The target is an archaeal Lrp/AsnC family transcriptional regulator.

Target sequence: MWLTRNEKKVLKLLLNNAKISDTSIASKLKISSQAVGRIRKKLEEEVIKEYTINLDVSKLGINIFVMCKAKLTSNGKELGKPILEERITKNPNIITFYELIGEEFSYILVAGFKDMQDLKRFFHSEKTQKEIHDYIICKEITPMSTQCILKNNINDLCNNTIDHLGTKTAKPNFYQEDDEVYSQ

Starting minibinder sequence: STADMISIAKSNLAQGRKTRFKLEDLNTGDTYIGDVVEIDKDPDDDDIVILYLKDDESGEVVDYEVDLTDDN

Predicted starting complex, target first:
Amino acid sequence: MWLTRNEKKVLKLLLNNAKISDTSIASKLKISSQAVGRIRKKLEEEVIKEYTINLDVSKLGINIFVMCKAKLTSNGKELGKPILEERITKNPNIITFYELIGEEFSYILVAGFKDMQDLKRFFHSEKTQKEIHDYIICKEITPMSTQCILKNNINDLCNNTIDHLGTKTAKPNFYQEDDEVYSQ
Amino acid sequence: STADMISIAKSNLAQGRKTRFKLEDLNTGDTYIGDVVEIDKDPDDDDIVILYLKDDESGEVVDYEVDLTDDN
């Protein structure tokens, strides 16, 4: 992927604060707001999937997490991958579901909860048994509080990666069509 | 020189005149022919401009860094 220096700078500014206005970006980069608008549109077409927000989840009362290694049951294997993944990712307590490379039918699962009662319902209720635990088995369950999550974003990696993207460069020459183009 | 061509294109833009370039992408070798739409400076490097060209073939505006110190 190839970006100009201004495209890289705009992308990094948006990654830091997507509410920044085109006018403010234009002032920071000393380019026109129209140019910023073109850059933003291009980035939205090529690399920006969506705009969203990050919340302080502890203020919402989400204070407990578990991480586990998950494996498919016989029922999970029979269900088939597309249906299984849809069913698992529908559960609002599951925040991470990663398939492991090199170990078939194995996943990393992270779930979040308001309190211990919510956690118990996830692991022990009949509803979640039918929706989740009939299809996956959670092993090596490791509890965490919200304060234990020391880093959980990709922005630093993205910023470093943007800096190292190939530069979109060109060499211009006047284009001549026969005769009339240069009859000045 | 590249700097001279960009200076002419800037002057033409300011006067409402067209400038037609052939751009060669230095990474892919692809070429674009069309009218210059806008030229922006890089605030951190006086030797670099961002050239916006309306490509005749696609009708889309392409943008590229152009090094003013590049010798033609």
């Amino acid at each position: 992927m190839w970006l100009t220096r201004n495209e890289k700078k705009v992308l990094k500014l948006l990654l830091n604060n997507a509410k920044i206005s085109d006018t403010s970006i234009a002032s920071k980069l000393k380019i026109s707001s129209q140019a910023v608008g073109r850059i933003r549109k291009k980035l939205e077409e090529e690399v920006i999937k969506e705009y969203t927000i990050n919340l302080d989840v502890s203020k919402l009362g989400i204070n407990i997490f578990v991480m586990c290694k998950a494996k498919l049951t016989s029922n999970g294997k029979e269900l088939g991958k597309p249906i299984l993944e849809e069913r698992i990712t529908k559960n609002p307590n599951i925040i991470t579901f990663y398939e492991l490379i090199g170990e078939e039918f194995s996943y990393i699962l992270v779930a979040g909860f308001k309190d211990m009662q919510d956690l118990k319902r996830f692991f022990h209720s009949e509803k979640t048994q039918k929706e989740i635990h009939d299809y996956i088995i959670c092993k090596e369950i490791t509890p965490m509080s919200t304060q234990c999550i020391l880093k959980n974003n990709i922005n630093d990696l993205c910023n470093n990666t943007i800096d190292h993207l190939g530069t979109k460069t060109a060499k211009p020459n006047f284009y001549q069509e026969d005769d009339e183009v240069y009859s000045q | 020189s590249t700097a001279d061509m960009i200076s002419i294109a800037k002057s033409n833009l300011a006067q409402g005149r067209k400038t037609r370039f052939k751009l060669e992408d230095l990474n892919t070798g692809d070429t674009y022919i069309g009218d210059v739409v806008e030229i922006d400076k890089d605030p951190d490097d006086d030797d670099i401009v961002i050239l916006y060209l309306k490509d005749d073939e696609s009708g889309e505006v392409v943008d590229y860094e152009v090094d003013l110190t590049d010798d033609n």

All structures and changes in binding described here are computed, not measured.

## Position 43

The first variant substitutes P to I at position 43, in a binder loop where proline only grazes the target's K9 and L29. Its predicted association with the target is favored over that of the starting design, so it becomes the running best.

Isoleucine rests against target L29 and K30, and this added nonpolar contact probably accounts for the gain. Nearby, target R5 gains contact with binder I48 and loses its salt bridge to binder D42.

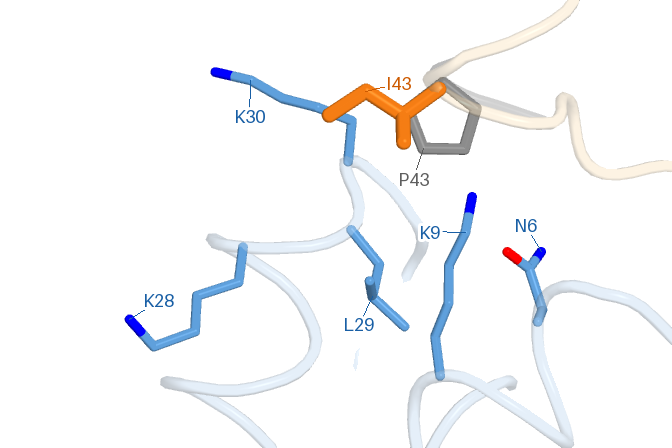
P to I at position 43 near target K9, L29 and K30, with the old side chain gray, the new one orange and target residues blue. Only one of the repeated predictions is pictured each time, with dashes for its possible hydrogen bonds; the text goes by what most predictions agree on, which may be fewer bonds.

## Position 64

Y to M at position 64 replaces a ring in the binder's fourth strand that lies against target K168, T169 and A170. This variant should bind about as well as the running best, and is not kept. Methionine still reaches K168 and A170, suggesting that the ring is dispensable.

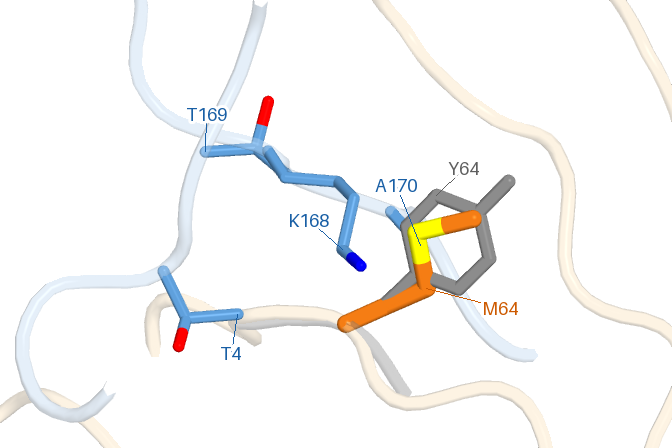
Y to M at position 64, beside target K168, T169 and A170.

## Position 38

E to K at position 38 alters a second-strand glutamate that hydrogen-bonds to target S32 and forms a salt bridge with target R38. Predicted binding suffers greatly, and glutamate stays.

Lysine merely brushes S32, while binder D40 and D42 lose contacts with target I31, R5 and K9. The likely cause is a positive charge placed beside the arginine that glutamate had complemented.

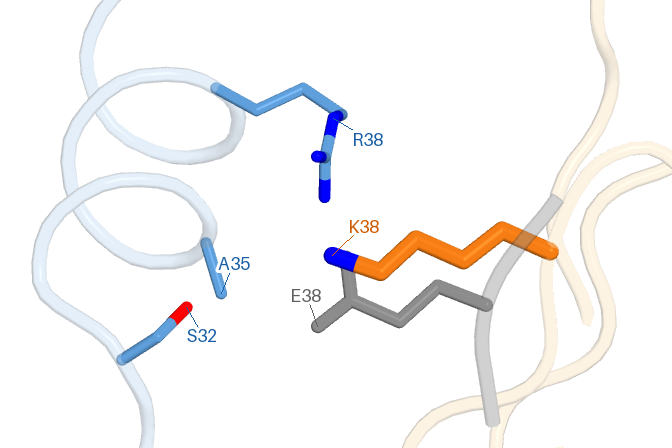
E to K at position 38, beside target S32, A35 and R38.

## Positions 22 and 26

This variant combines K to M at position 22 with L to V at position 26. The binder's first-strand lysine pairs its backbone with target N173 and touches Y175; its loop leucine pairs with target T169 and lies along T169 to K171. Predicted association is on par with the running best, and neither substitution is kept.

Valine preserves leucine's contacts, methionine lets go of Y175, and binder D70 gains a salt bridge to target K171. Both backbone pairings survive, which may explain the tolerance.

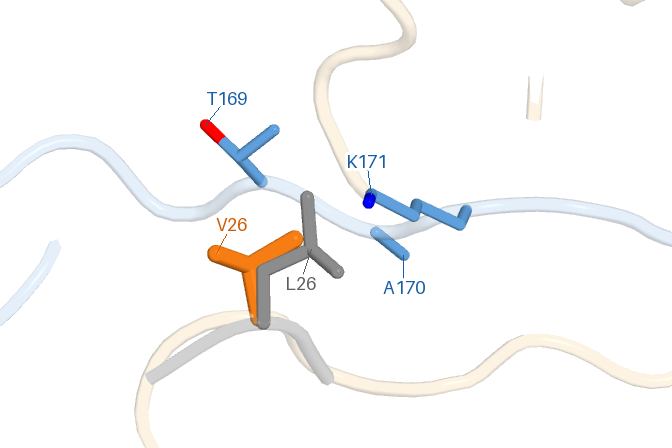
L to V at position 26, beside target T169, A170 and K171.

## Position 66

V to I at position 66 enlarges a fourth-strand side chain touching target P172. The variant should bind about as tightly as the running best, which stands. Isoleucine also reaches target A170, apparently too small an addition to matter.

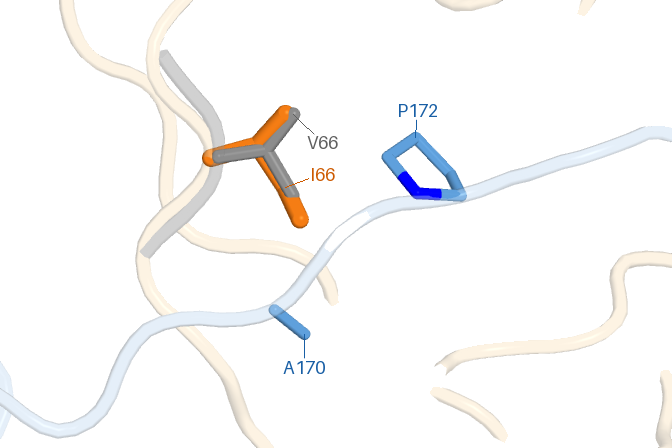
V to I at position 66, beside target A170 and P172.

## Positions 45 and 65

D to N at position 45 and E to Q at position 65 replace two salt-bridge partners of target R5. Binder E65, in the fourth strand, also touches target T4, T167 and T169 and hydrogen-bonds to the backbones of R5, K168 and A170. Predicted binding is essentially unaffected, and both acids stay.

Both bridges disappear, but glutamine keeps the hydrogen bonds and binder D42 pairs with R5, plausibly compensating.

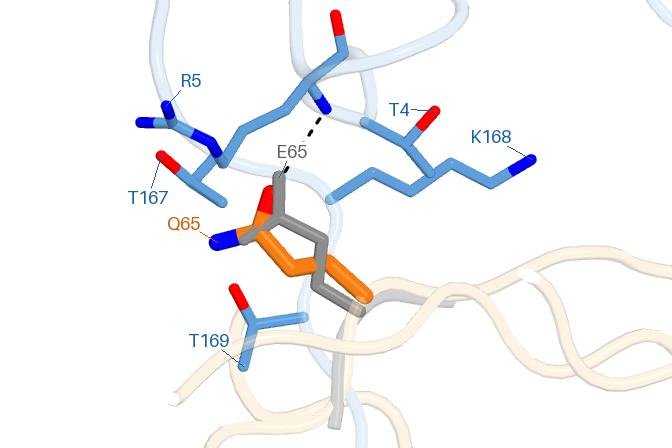
E to Q at position 65, beside target T4, R5 and T167 to T169.

## Position 50

I to T at position 50 changes a third-strand residue resting on target T4 and N6. Modelled association is on par with the running best, so isoleucine remains. Threonine hydrogen-bonds to N6, perhaps offsetting the lost packing.

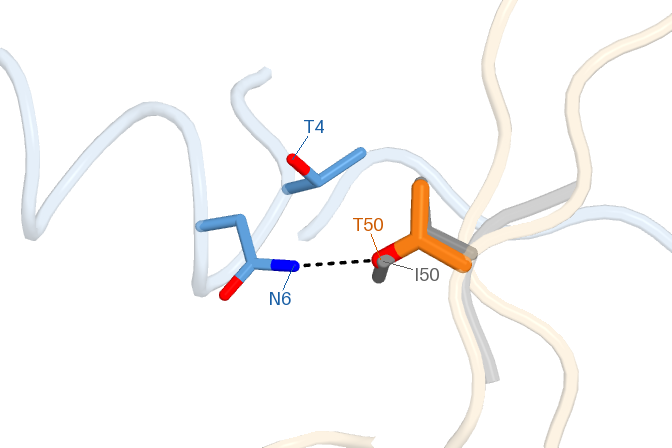
I to T at position 50, beside target T4 and N6.

## Position 45

D to Y at position 45 replaces the loop aspartate paired with target R5. This variant should bind less tightly than the running best, and is dropped. Tyrosine lies against R5 without a salt bridge. Asparagine was tolerated when binder D42 took up the pairing, so uncompensated charge loss or the ring's bulk may be responsible.

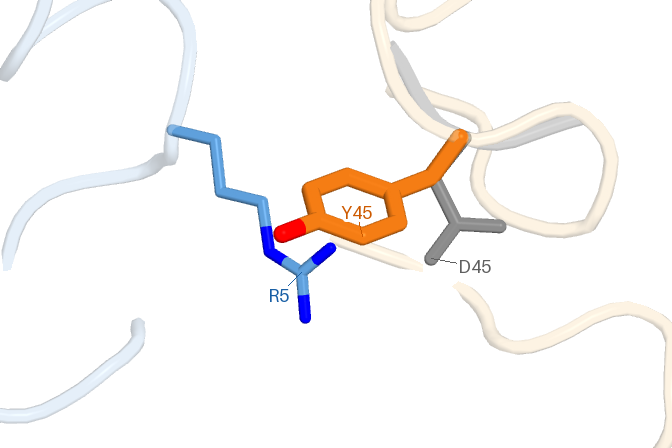
D to Y at position 45, beside target R5.

## Positions 8 and 50

I to Y at position 8, where the first helix meets target F174, accompanies I to V at position 50, which contacts target T4 and N6. Predicted binding suffers, and neither is kept.

Tyrosine still meets F174, but valine scarcely reaches its partners. Binder I48 also leaves target R5, although binder D42 and I43 gain contacts. Either looser packing or the larger ring could explain the result.

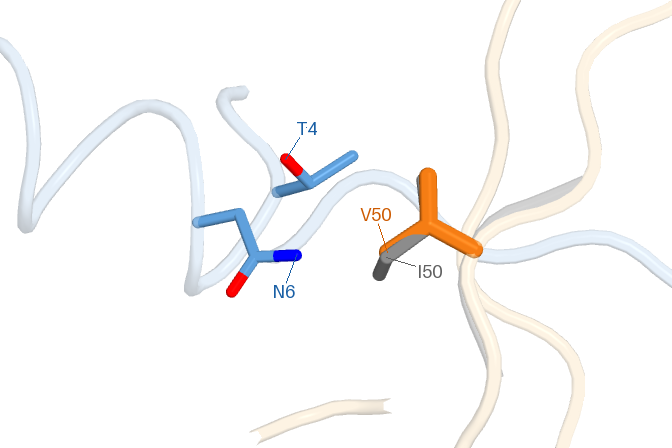
I to V at position 50, beside target T4 and N6.

## Positions 43 and 65

I to T at position 43 alters the contact with target L29 and K30, while E to H at position 65 replaces an acid paired with target R5. Predicted association is disfavored relative to the running best, which stands.

Threonine hydrogen-bonds to target K9 but loses K30. Histidine keeps the backbone bonds without the salt bridge, and binder D42 switches from K9 to R5. Reduced nonpolar contact at 43 is a plausible cause, though the two effects cannot be separated.

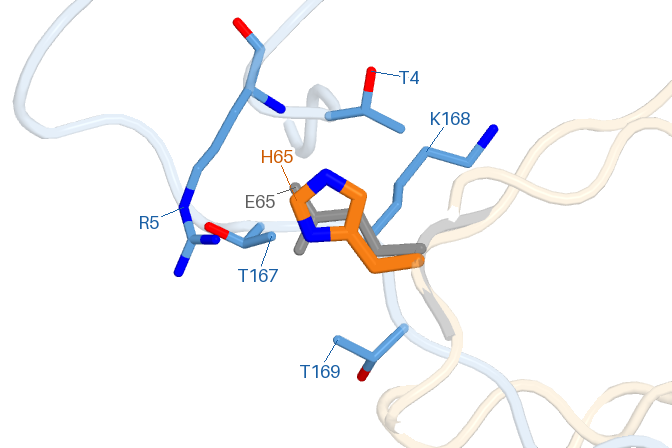
E to H at position 65, beside target T4, R5 and T167 to T169.

## Position 52

Y to F at position 52 removes the hydroxyl from a third-strand ring that only skims target A35, R38 and I39. This variant should bind more tightly than the running best, and takes its place.

Phenylalanine settles against all three helical residues. Alanine, isoleucine and the hydrocarbon stem of arginine offer a nonpolar surface, which probably suits a ring with no hydroxyl to bury.

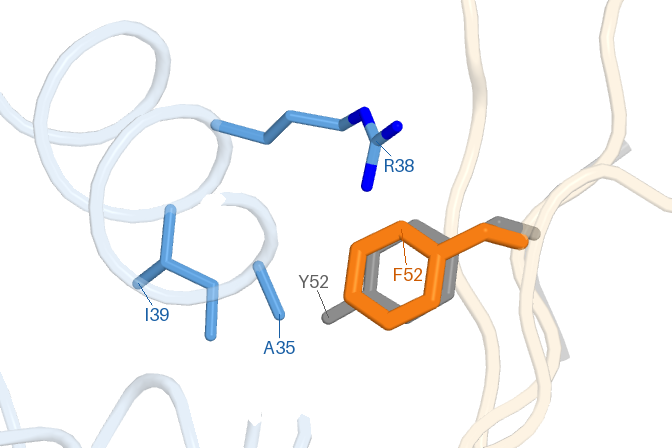
Y to F at position 52, beside target A35, R38 and I39.

## Position 22

K to L at position 22 replaces the lysine that touches target Y175 and pairs its backbone with N173. Computed binding is essentially unaffected, and lysine stays. Leucine preserves both interactions, so the charge appears unnecessary.

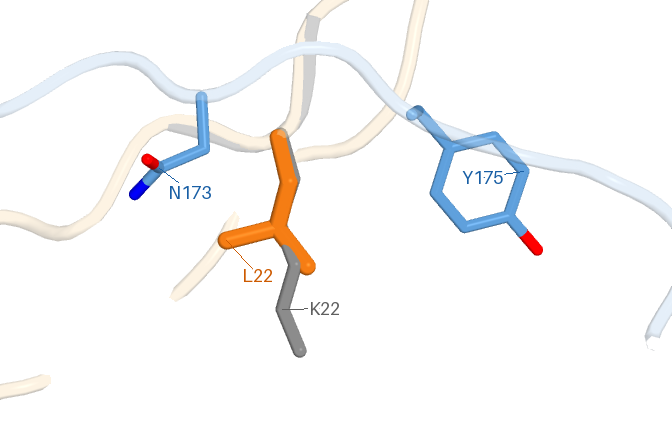
K to L at position 22, beside target N173 and Y175.

## Positions 38 and 65

E to Q at position 38 and E to S at position 65 neutralize the partners of target R38 and R5, respectively. Predicted association is strongly disfavored relative to the running best, and the variant is dropped.

Glutamine hydrogen-bonds to target S32 and R38, and serine keeps the backbone bonds, but both salt bridges and much of the packing at 65 vanish. The earlier lysine result suggests that the charge at 38 matters, though serine may share the blame.

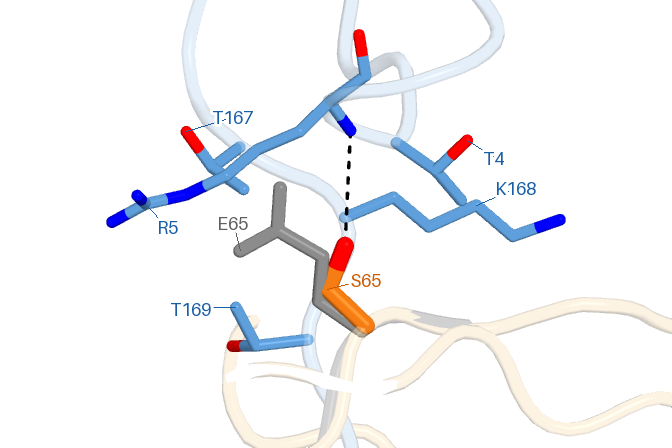
E to S at position 65, beside target T4, R5 and T167 to T169.

## Position 20

R to V at position 20 replaces a first-strand arginine that forms a salt bridge with target E177 and pairs its backbone with Y175. The variant should bind about as well as the running best, and is not adopted. Valine keeps the backbone pairing and leans on Y175, possibly making up for the bridge.

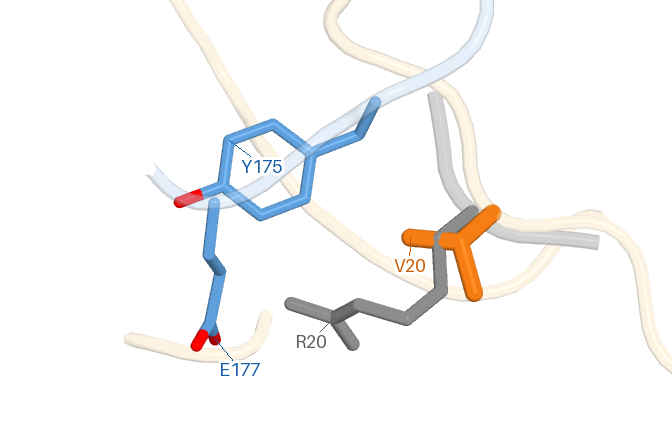
R to V at position 20, beside target Y175 and E177.

## Position 21

F to L at position 21 changes a first-strand ring spanning target P172, N173 and F174. Predicted binding is about the same, and phenylalanine stays. Leucine retains only F174, while binder N27 gains a hydrogen bond to target W2. The contacts do not clearly explain this tolerance.

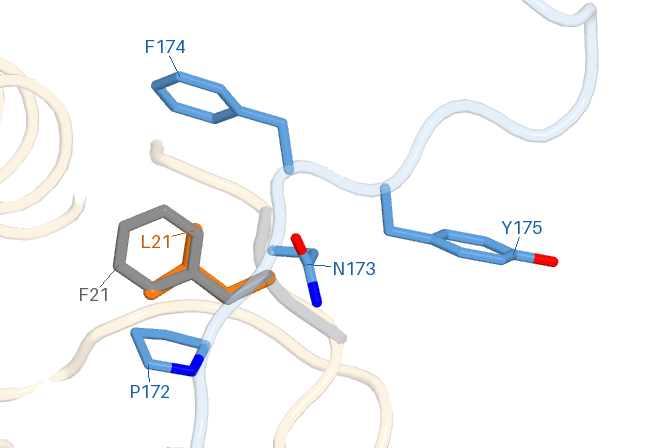
F to L at position 21, beside target P172 to Y175.

## Positions 40 and 65

D to E at position 40 lengthens a second-strand acid touching target I31, and E to D at position 65 shortens one paired with target R5. Predicted association is favored over the running best, and both are kept.

Binder E40 adds hydrogen bonds to the side chain and backbone of target S32. Binder D65 keeps its backbone bonds but loses the R5 bridge, which binder D42 takes up, and the backbone of binder K41 bonds to target N6. Longer reach at 40 is a plausible explanation, but neither substitution is tested alone.

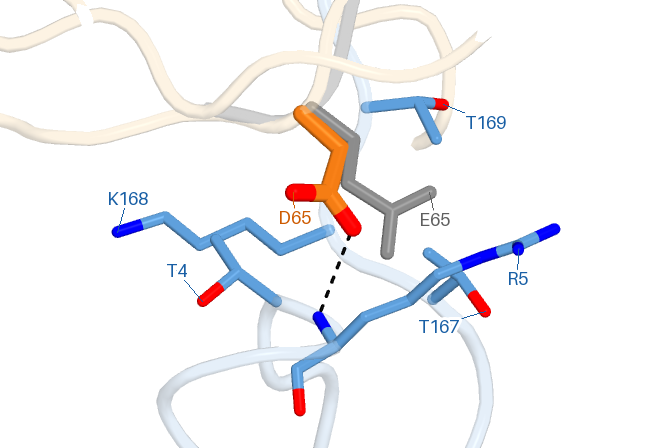
E to D at position 65, beside target T4, R5 and T167 to T169.

## What the target favors

The best design overall carries I43, F52, E40 and D65, and is predicted to bind far better than the starting design.

Final sequence: STADMISIAKSNLAQGRKTRFKLEDLNTGDTYIGDVVEIEKDIDDDDIVILFLKDDESGEVVDYDVDLTDDN

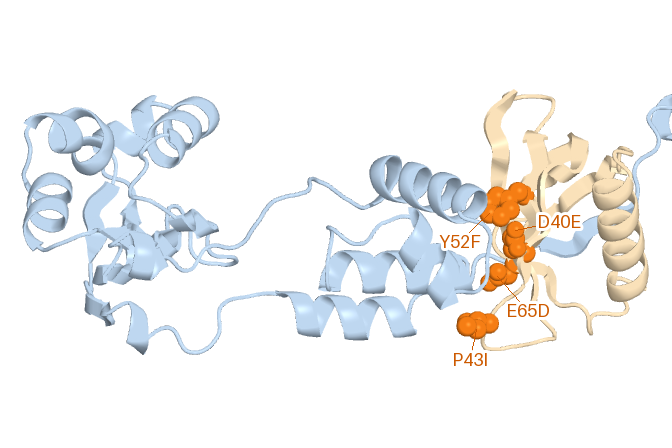
The final complex, with the target pale blue, the binder pale orange and side chains that differ from the start as orange spheres.

The predictions favor a binder whose backbone pairs with the target between K168 and Y175, through positions 20, 22, 24, 26 and 65. Side chains at binder positions 20 to 22, 26, 64 and 66 accept the nonpolar alternatives tried, without evident gain.

The clearest predicted gains come from nonpolar side chains elsewhere: isoleucine at 43 against target L29 and K30, and phenylalanine at 52 against target A35, R38 and I39. The predictions also favor glutamate at 38 facing target R38, an acidic loop facing target R5 and K9, and glutamate at 40 combined with aspartate at 65.

They argue most strongly against lysine at 38 or the combination of binder Q38 and S65. Tyrosine at 45 is also disfavored, as are the binder pairs Y8 with V50 and T43 with H65.